# A nanobody against a helical face of an aldolase

A tryptophan, with its broad, flat indole ring, sits in a largely helical site on an aldolase from Acetobacteraceae, among leucines and charged side chains. This is our target, and the sequence may be just one domain of the enzyme. Our binder is a nanobody. Every structure and outcome here is a model's prediction, plausible but unchecked by experiment.

The target: MPTTLQDREQAFEAKFAHDEEVRFLTRARRDKLFAHWAATELRLSEADTNALVKAVIAIPDGPGHEQALLRHVGDRLRGRSAGSEASLAAALGRCMEQAKLLEATADRSGTA

The starting nanobody: EVQLVESGGGLVQAGGSLRLSCVASGIPISLLSLAWYRQPPGNERDWVATIFGESTNYADSVKGRFTVSRDNAKNTLYLQMNSLEPEDTATYYCWDYILEIWGQGTLVTVSS

Backbone model:
């Protein structure tokens, strides 16, 4: 079906908004996984795990988000081998890959 | 669509054992971060156990008696409950932290 210029522009804007929502959700899932990884390394109680997840989710979006995330978790893991810059980066990368697989596999209907 | 379905509940005498199952559908269970919760009659849901990767964590009230495990080939999370006490009476739920989905629950009744 042919589209007007306005219809094509509206379709592009809708796709862009959806793609950004998916990227945001995927990063949010990465951050949750990262907090759970850290909680496991620290052997936190369930209550303390939930507090760490809440703190991680509250880190503001924007250009400094990953640095703030790594700093927050890194400060908690200071002095442990899991808290080295290399270990933190590797863990975050694994969490991102897992978040991408969740996105690719799970049907996201706006309730994820 | 992703679903979690619990089974294996029933009536058991104090001191007995049960194994609960939580079958995941629509996604490989290895991608999920799963927990067992329970809701005693007339009370709120309480955390029981979490499995994240190869790491497990338990509420103090069930430590040493309950074991959580995962069989990726059967896409199933298990809760082995030993030395059951009447206070373990509850509806047991499977939960995924990342997708934030619940199963429908399975009732466990422990008689004295």
């Amino acid at each position: 079906m042919p589209t007007t210029l306005q219809d094509r522009e509206q379709a592009f804007e809708a796709k862009f908004a959806h793609d950004e929502e998916v990227r945001f959700l995927t990063r949010a899932r990465r951050d949750k996984l990262f907090a759970h990884w850290a909680a496991t390394e620290l052997r936190l109680s369930e209550a303390d795990t939930n507090a760490l997840v809440k703190a991680v989710i509250a880190i503001p979006d924007g250009p400094g988000h990953e640095q703030a995330l790594l700093r927050h978790v890194g400060d908690r893991l200071r002095g442990r081998s899991a808290g080295s810059e290399a270990s933190l980066a590797a863990a975050l990368g694994r969490c991102m890959e897992q978040a991408k697989l969740l996105e690719a596999t799970a049907d996201r209907s706006g309730t994820a | 669509e992703v679903q979690l379905v619990e089974s294996g509940g029933g009536l058991v005498q104090a001191g007995g054992s049960l194994r609960l199952s939580c079958v995941a559908s629509g996604i490989p269970i290895s991608l999920l971060s799963l927990a067992w919760y329970r809701q005693p009659p007339g009370n709120e849901r309480d955390w029981v156990a979490t499995i994240f990767g190869e790491s497990t964590n338990y509420a103090d009230s069930v430590k040493g008696r309950f074991t959580v495990s995962r069989d990726n080939a059967k896409n199933t999370l298990y809760l082995q409950m030993n030395s059951l006490e009447p206070e373990d009476t509850a509806t047991y739920y499977c939960w995924d932290y990342i997708l934030e989905i619940w199963g429908q629950g399975t009732l466990v009744t422990v008689s004295s």

Residues are numbered sequentially along each chain, not by an antibody scheme. In the starting model, the nanobody's CDR2 loop lays Phe52 against that tryptophan, the target's Trp37. CDR1 lies along the target's last helix, and CDR3 reaches both helices. Each trial makes an edit to the best nanobody so far, which we call the reference.

## The rim of the site

We begin in CDR3, with serine in place of Glu100. The edit is predicted to be very harmful. Glu100 forms a salt bridge with the target's Lys32, and serine is both uncharged and too short to stand in for it. The model cannot place the variant with confidence, so we have no new contacts to read, but losing the charge pair is the likely cause.

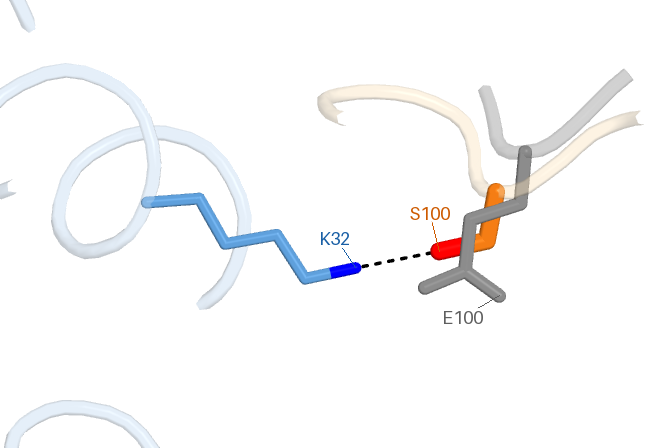
Serine in place of Glu100, with the old side chain in gray, the new one in orange and the target's Lys32 in blue. Each close-up shows one of several predicted models, with close polar atoms joined by dashes; the discussion ignores those that don't recur across predictions.

In CDR1, arginine in place of Gly26 scores below the reference. The glycine only grazes the target's Thr105, and the variant has no reliable pose. So faint a contact explains little, though the loop may depend on backbone angles that glycine adopts easily.

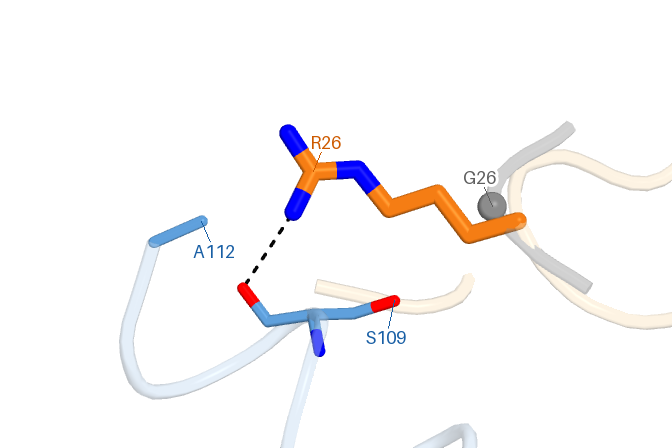
Arginine in place of Gly26, shown with the target's Ser109 and Ala112.

With proline in place of Ser55, in CDR2, the nanobody is predicted to bind much more weakly. The serine rests against the target's Thr40, while the variant's position is uncertain. Proline restricts the backbone and removes an amide hydrogen, which may distort this turn.

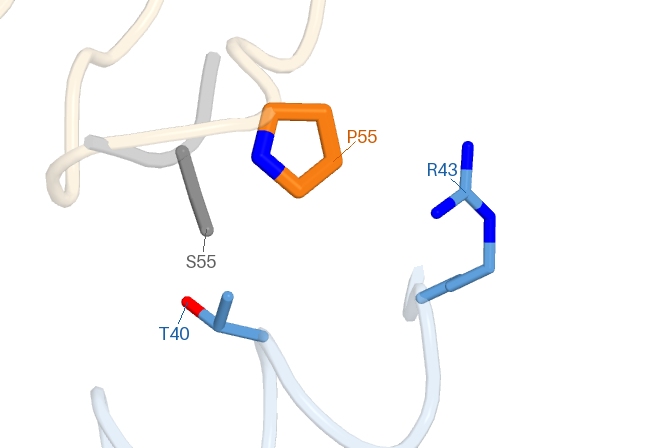
Proline in place of Ser55, laid onto the reference pose beside the target's Thr40 and Arg43.

Back in CDR3, valine in place of Leu99 is predicted to be harmful. Leu99 lies against the target's Leu102 and Ala106. No dependable pose emerges, but valine is a carbon shorter and plausibly falls short of that nonpolar patch.

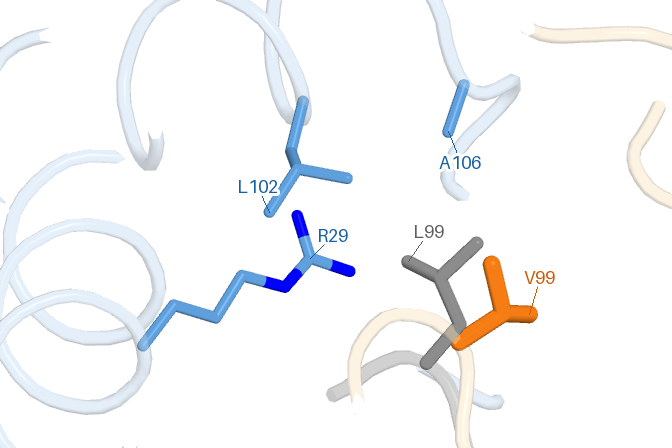
Valine in place of Leu99, laid onto the reference pose with the target's Arg29, Leu102 and Ala106.

Proline in place of Gly26 scores below the reference. Again a glancing contact with the target's Thr105 gives way to an uncertain pose. Arginine and proline have little in common, which suggests that the cost comes from giving up glycine's flexibility or small size.

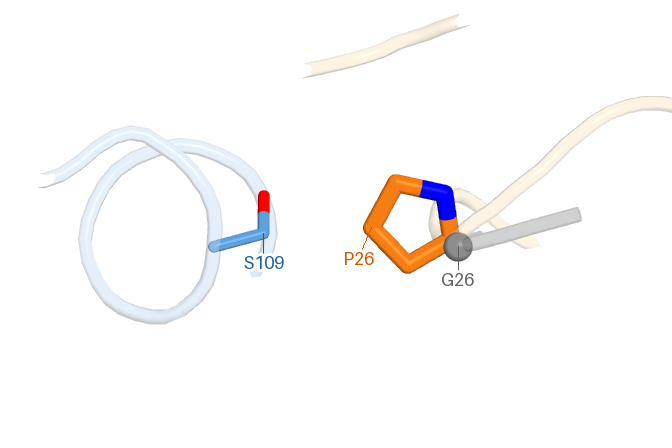
Proline in place of Gly26, shown with the target's Ser109.

## Beside the target's His36 and Thr40

Next comes tryptophan in place of Tyr97, in CDR3, and this variant scores far below the reference. The tyrosine packs against the target's His36. Tryptophan is also aromatic, yet the model finds no convincing placement, perhaps because the double ring is too bulky here.

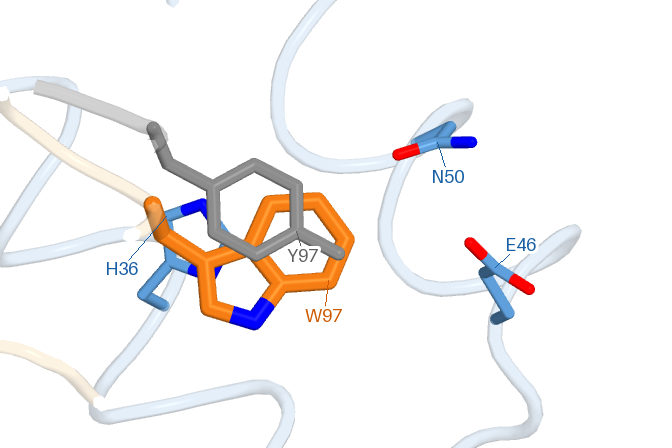
Tryptophan in place of Tyr97, with the target's His36, Glu46 and Asn50.

Arginine in place of Ser55 is predicted to weaken binding. The serine's contact with the target's Thr40 has no trustworthy counterpart in the variant. The target's Arg43 is nearby, so repulsion might contribute in this setting, but the contacts cannot settle it.

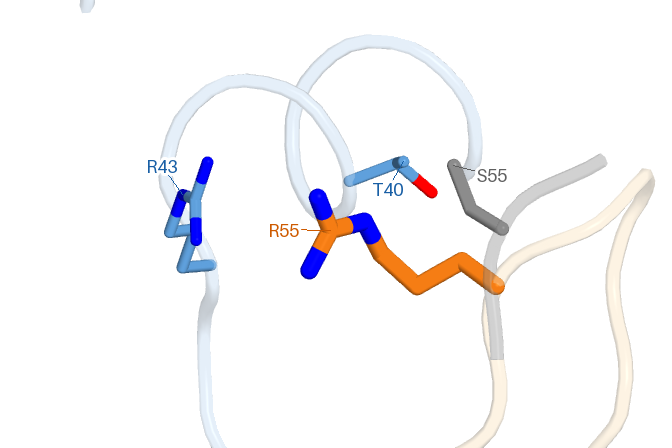
Arginine in place of Ser55, with the target's Thr40 and Arg43.

## CDR1 and the target's last helix

Leucine in place of Ile27 is predicted to be harmful. Ile27 sits against the target's Thr105, and the variant cannot be positioned reliably. The two side chains are isomers, so the difference presumably lies in shape: isoleucine branches next to the backbone, leucine one carbon farther out.

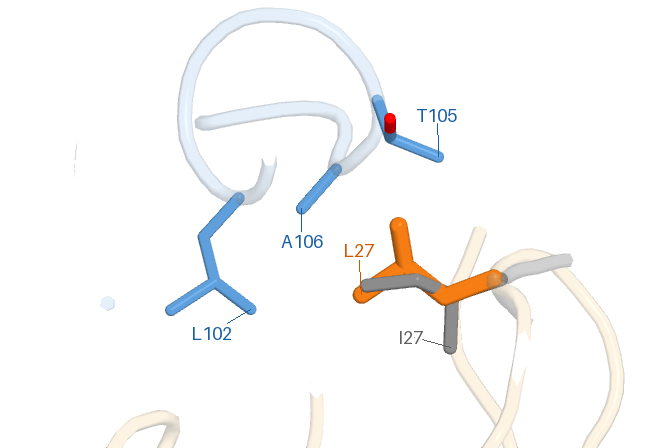
Leucine in place of Ile27, laid onto the reference pose with the target's Leu102, Thr105 and Ala106.

With glutamine in place of Leu31, the design scores below the reference. Leu31 packs against the target's Leu101 and Leu102, and its backbone makes a hydrogen bond to the target's Gln98. The new pose is in doubt, but a polar amide is probably a poor partner for those leucines.

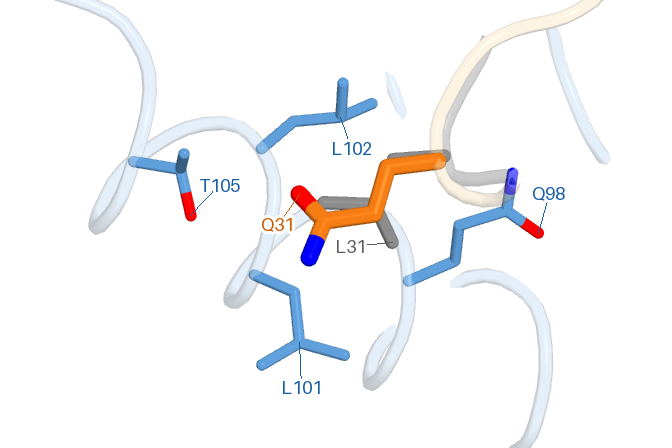
Glutamine in place of Leu31, laid onto the reference pose with the target's Gln98, Leu101, Leu102 and Thr105.

Threonine in place of Leu31 is predicted to bind more weakly too, again with no settled pose. Threonine could in principle keep the backbone hydrogen bond, but it offers the target's leucines less hydrocarbon. Both edits suggest that this position prefers a sizeable nonpolar side chain.

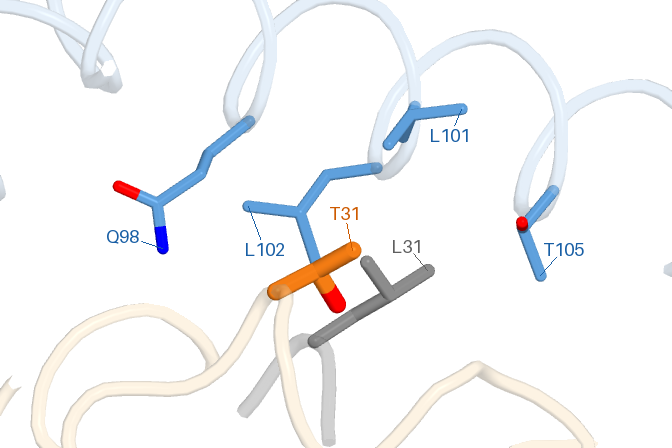
Threonine in place of Leu31, with the target's Gln98, Leu101, Leu102 and Thr105.

## The centre of CDR3

Now consider phenylalanine in place of Ile98, which is predicted to be very harmful. Ile98 nestles between the helices, touching the target's Arg29, Lys32, Leu33 and Leu102. The model loses confidence in the complex, and we can infer that a flat, rigid ring fits this space poorly.

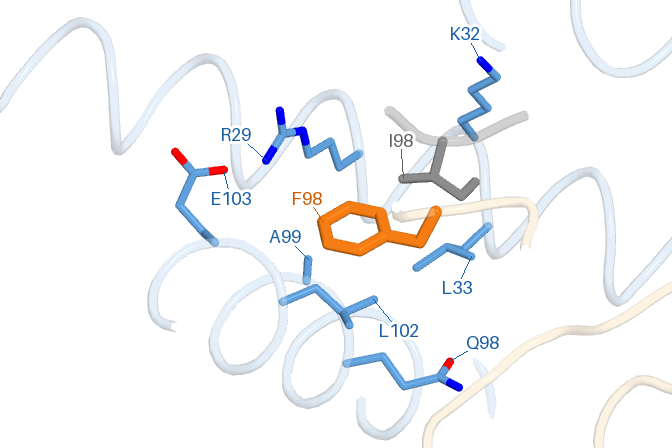
Phenylalanine in place of Ile98, among the target's Arg29, Lys32, Leu33, Gln98, Ala99, Leu102 and Glu103.

One position earlier, isoleucine in place of Tyr97 is predicted to bind much more tightly. Like the tyrosine, it packs against the target's His36, and its backbone now makes a hydrogen bond to the target's Lys32. Elsewhere, the nanobody's Leu31 loses contact with the target's Leu102, and its Asn57 loses a hydrogen bond to the backbone of the target's Leu44. A compact, branched side chain may let CDR3 settle better than either aromatic does. Ile97 is carried forward into the new reference.

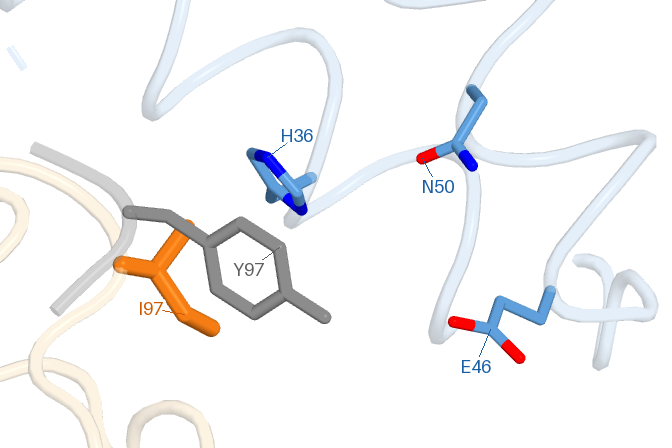
Isoleucine in place of Tyr97, with the target's His36, Glu46 and Asn50.

## Around the target's Leu33 and Thr40

With Ile97 present, arginine in place of Ser55 scores above the reference. By now the serine only brushes the target's Thr40 and Glu41. Arginine packs against that threonine, although it brings a positive charge close to the target's Arg43, and the backbone hydrogen bond from the nanobody's Ile97 to the target's Lys32 disappears.

Notice that this same edit was predicted to be harmful alongside Tyr97. The edit at position 97 may have changed how CDR2 meets the target, leaving a gap that a longer side chain can fill. The reference now carries Ile97 and Arg55.

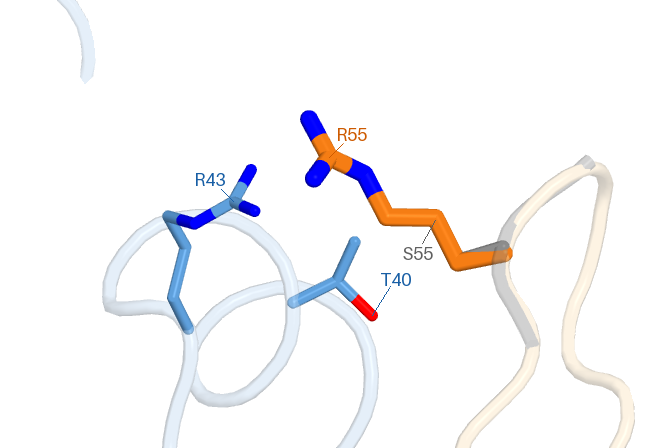
Arginine in place of Ser55, with the old binder laid onto the new pose beside the target's Thr40 and Arg43.

In CDR1, alanine in place of Ser33 is predicted to be very harmful. The serine makes only light contact with the target's Leu33, and the variant has no credible pose, so the contacts do not explain a loss this large. The missing hydroxyl may have a polar role that we cannot see in this reference.

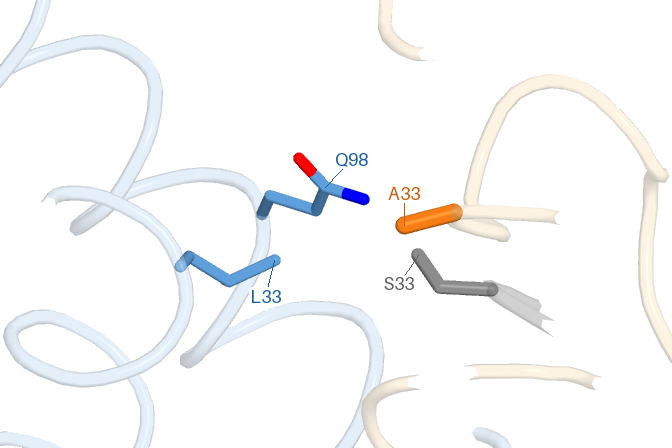
Alanine in place of the nanobody's Ser33, with the target's Leu33 and Gln98.

Leucine in place of Ile98 scores far below the reference. The isoleucine still fits among the target's Arg29, Lys32, Leu33 and Leu102, whereas the variant's placement is unresolved. Leucine and phenylalanine are both hydrophobic, so this pocket seems to select for isoleucine's particular shape.

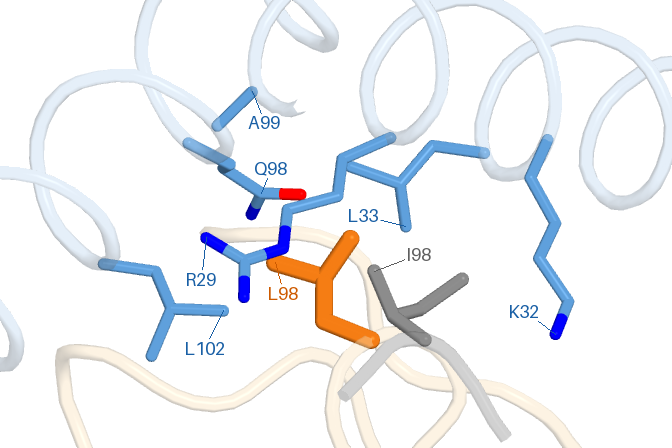
Leucine in place of Ile98, among the target's Arg29, Lys32, Leu33, Gln98, Ala99 and Leu102.

With proline in place of Ile97, predicted binding is much weaker. Ile97 lies against the target's His36, and no firm pose survives the edit. Proline is compact too, but its ring probably forces an unsuitable backbone shape on CDR3.

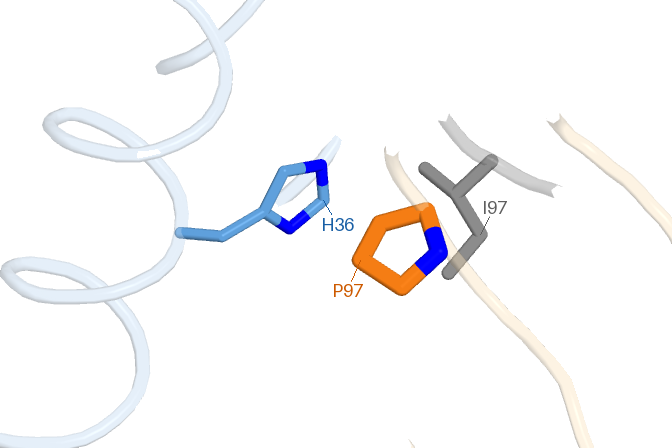
Proline in place of Ile97, beside the target's His36.

In CDR2, tyrosine in place of Arg55 is predicted to be helpful. Where arginine touched the target's Thr40 and crowded the like charge of its Arg43, tyrosine packs against the target's Trp37 and Arg94 and makes a hydrogen bond to its Glu41. A neutral ring tipped with a hydroxyl appears well suited to that mixture of aromatic and charged neighbours.

The whole pose shifts as well, so the gain may not be purely local. The nanobody's Ser33 now packs against the target's Leu33 and hydrogen bonds to its Gln98, while the nanobody's Arg45 gains a salt bridge with the target's Glu46. In exchange, the nanobody's Glu1 and Leu31 lose backbone hydrogen bonds to the target's Ser109 and Gln98, respectively, and its Val2 leaves the target's Ala106. Tyr55 joins Ile97 in the reference.

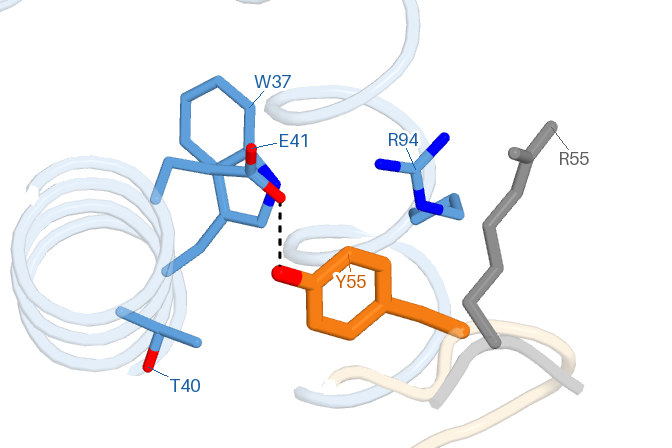
Tyrosine in place of Arg55, with the old binder laid onto the new pose beside the target's Trp37, Thr40, Glu41 and Arg94.

## The interface as a whole

The best design overall has isoleucine in place of Tyr97 and tyrosine in place of Ser55. It scores far above the starting nanobody, and its interface is modelled with confidence.

The final nanobody: EVQLVESGGGLVQAGGSLRLSCVASGIPISLLSLAWYRQPPGNERDWVATIFGEYTNYADSVKGRFTVSRDNAKNTLYLQMNSLEPEDTATYYCWDIILEIWGQGTLVTVSS

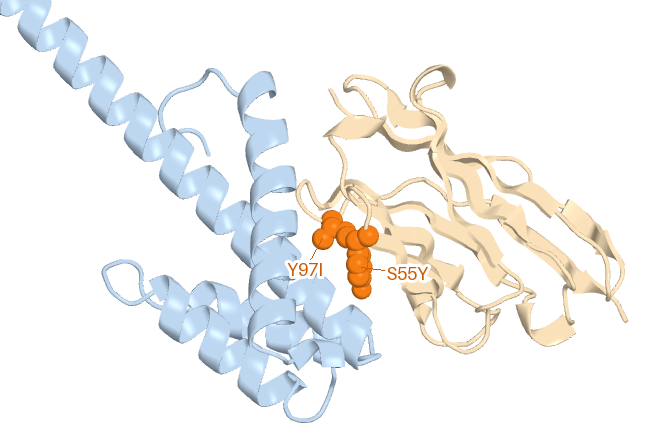
The final complex, with the target in pale blue, the nanobody in pale orange and the side chains that differ from the start as orange spheres.

So what does this target want? At the centre, the predictions favor closely fitted nonpolar side chains: the nanobody's Ile98 between the helices, and its Ile97 against the target's Leu33 and His36. Along the target's last helix, they favor keeping the nanobody's Ile27, Leu31 and Leu99. Around the target's Trp37 they favor aromatic rings, with the nanobody's Tyr55 alongside Phe52, although Phe52 itself was never edited.

Around that core, the predictions favor matched polar partners, notably the nanobody's Glu100 for the target's Lys32 and its Ser33 for the target's Gln98. The final model also pairs the nanobody's Arg45 and Asp60 with the target's Glu46 and Arg43, respectively, though neither pair was tested.

The predictions argue against proline at nanobody positions 26, 55 and 97, tryptophan at 97, polar side chains at 31, and giving up Gly26. Above all, they favor caution with edits that look conservative, because even leucine in place of Ile98 is predicted to bind far more weakly.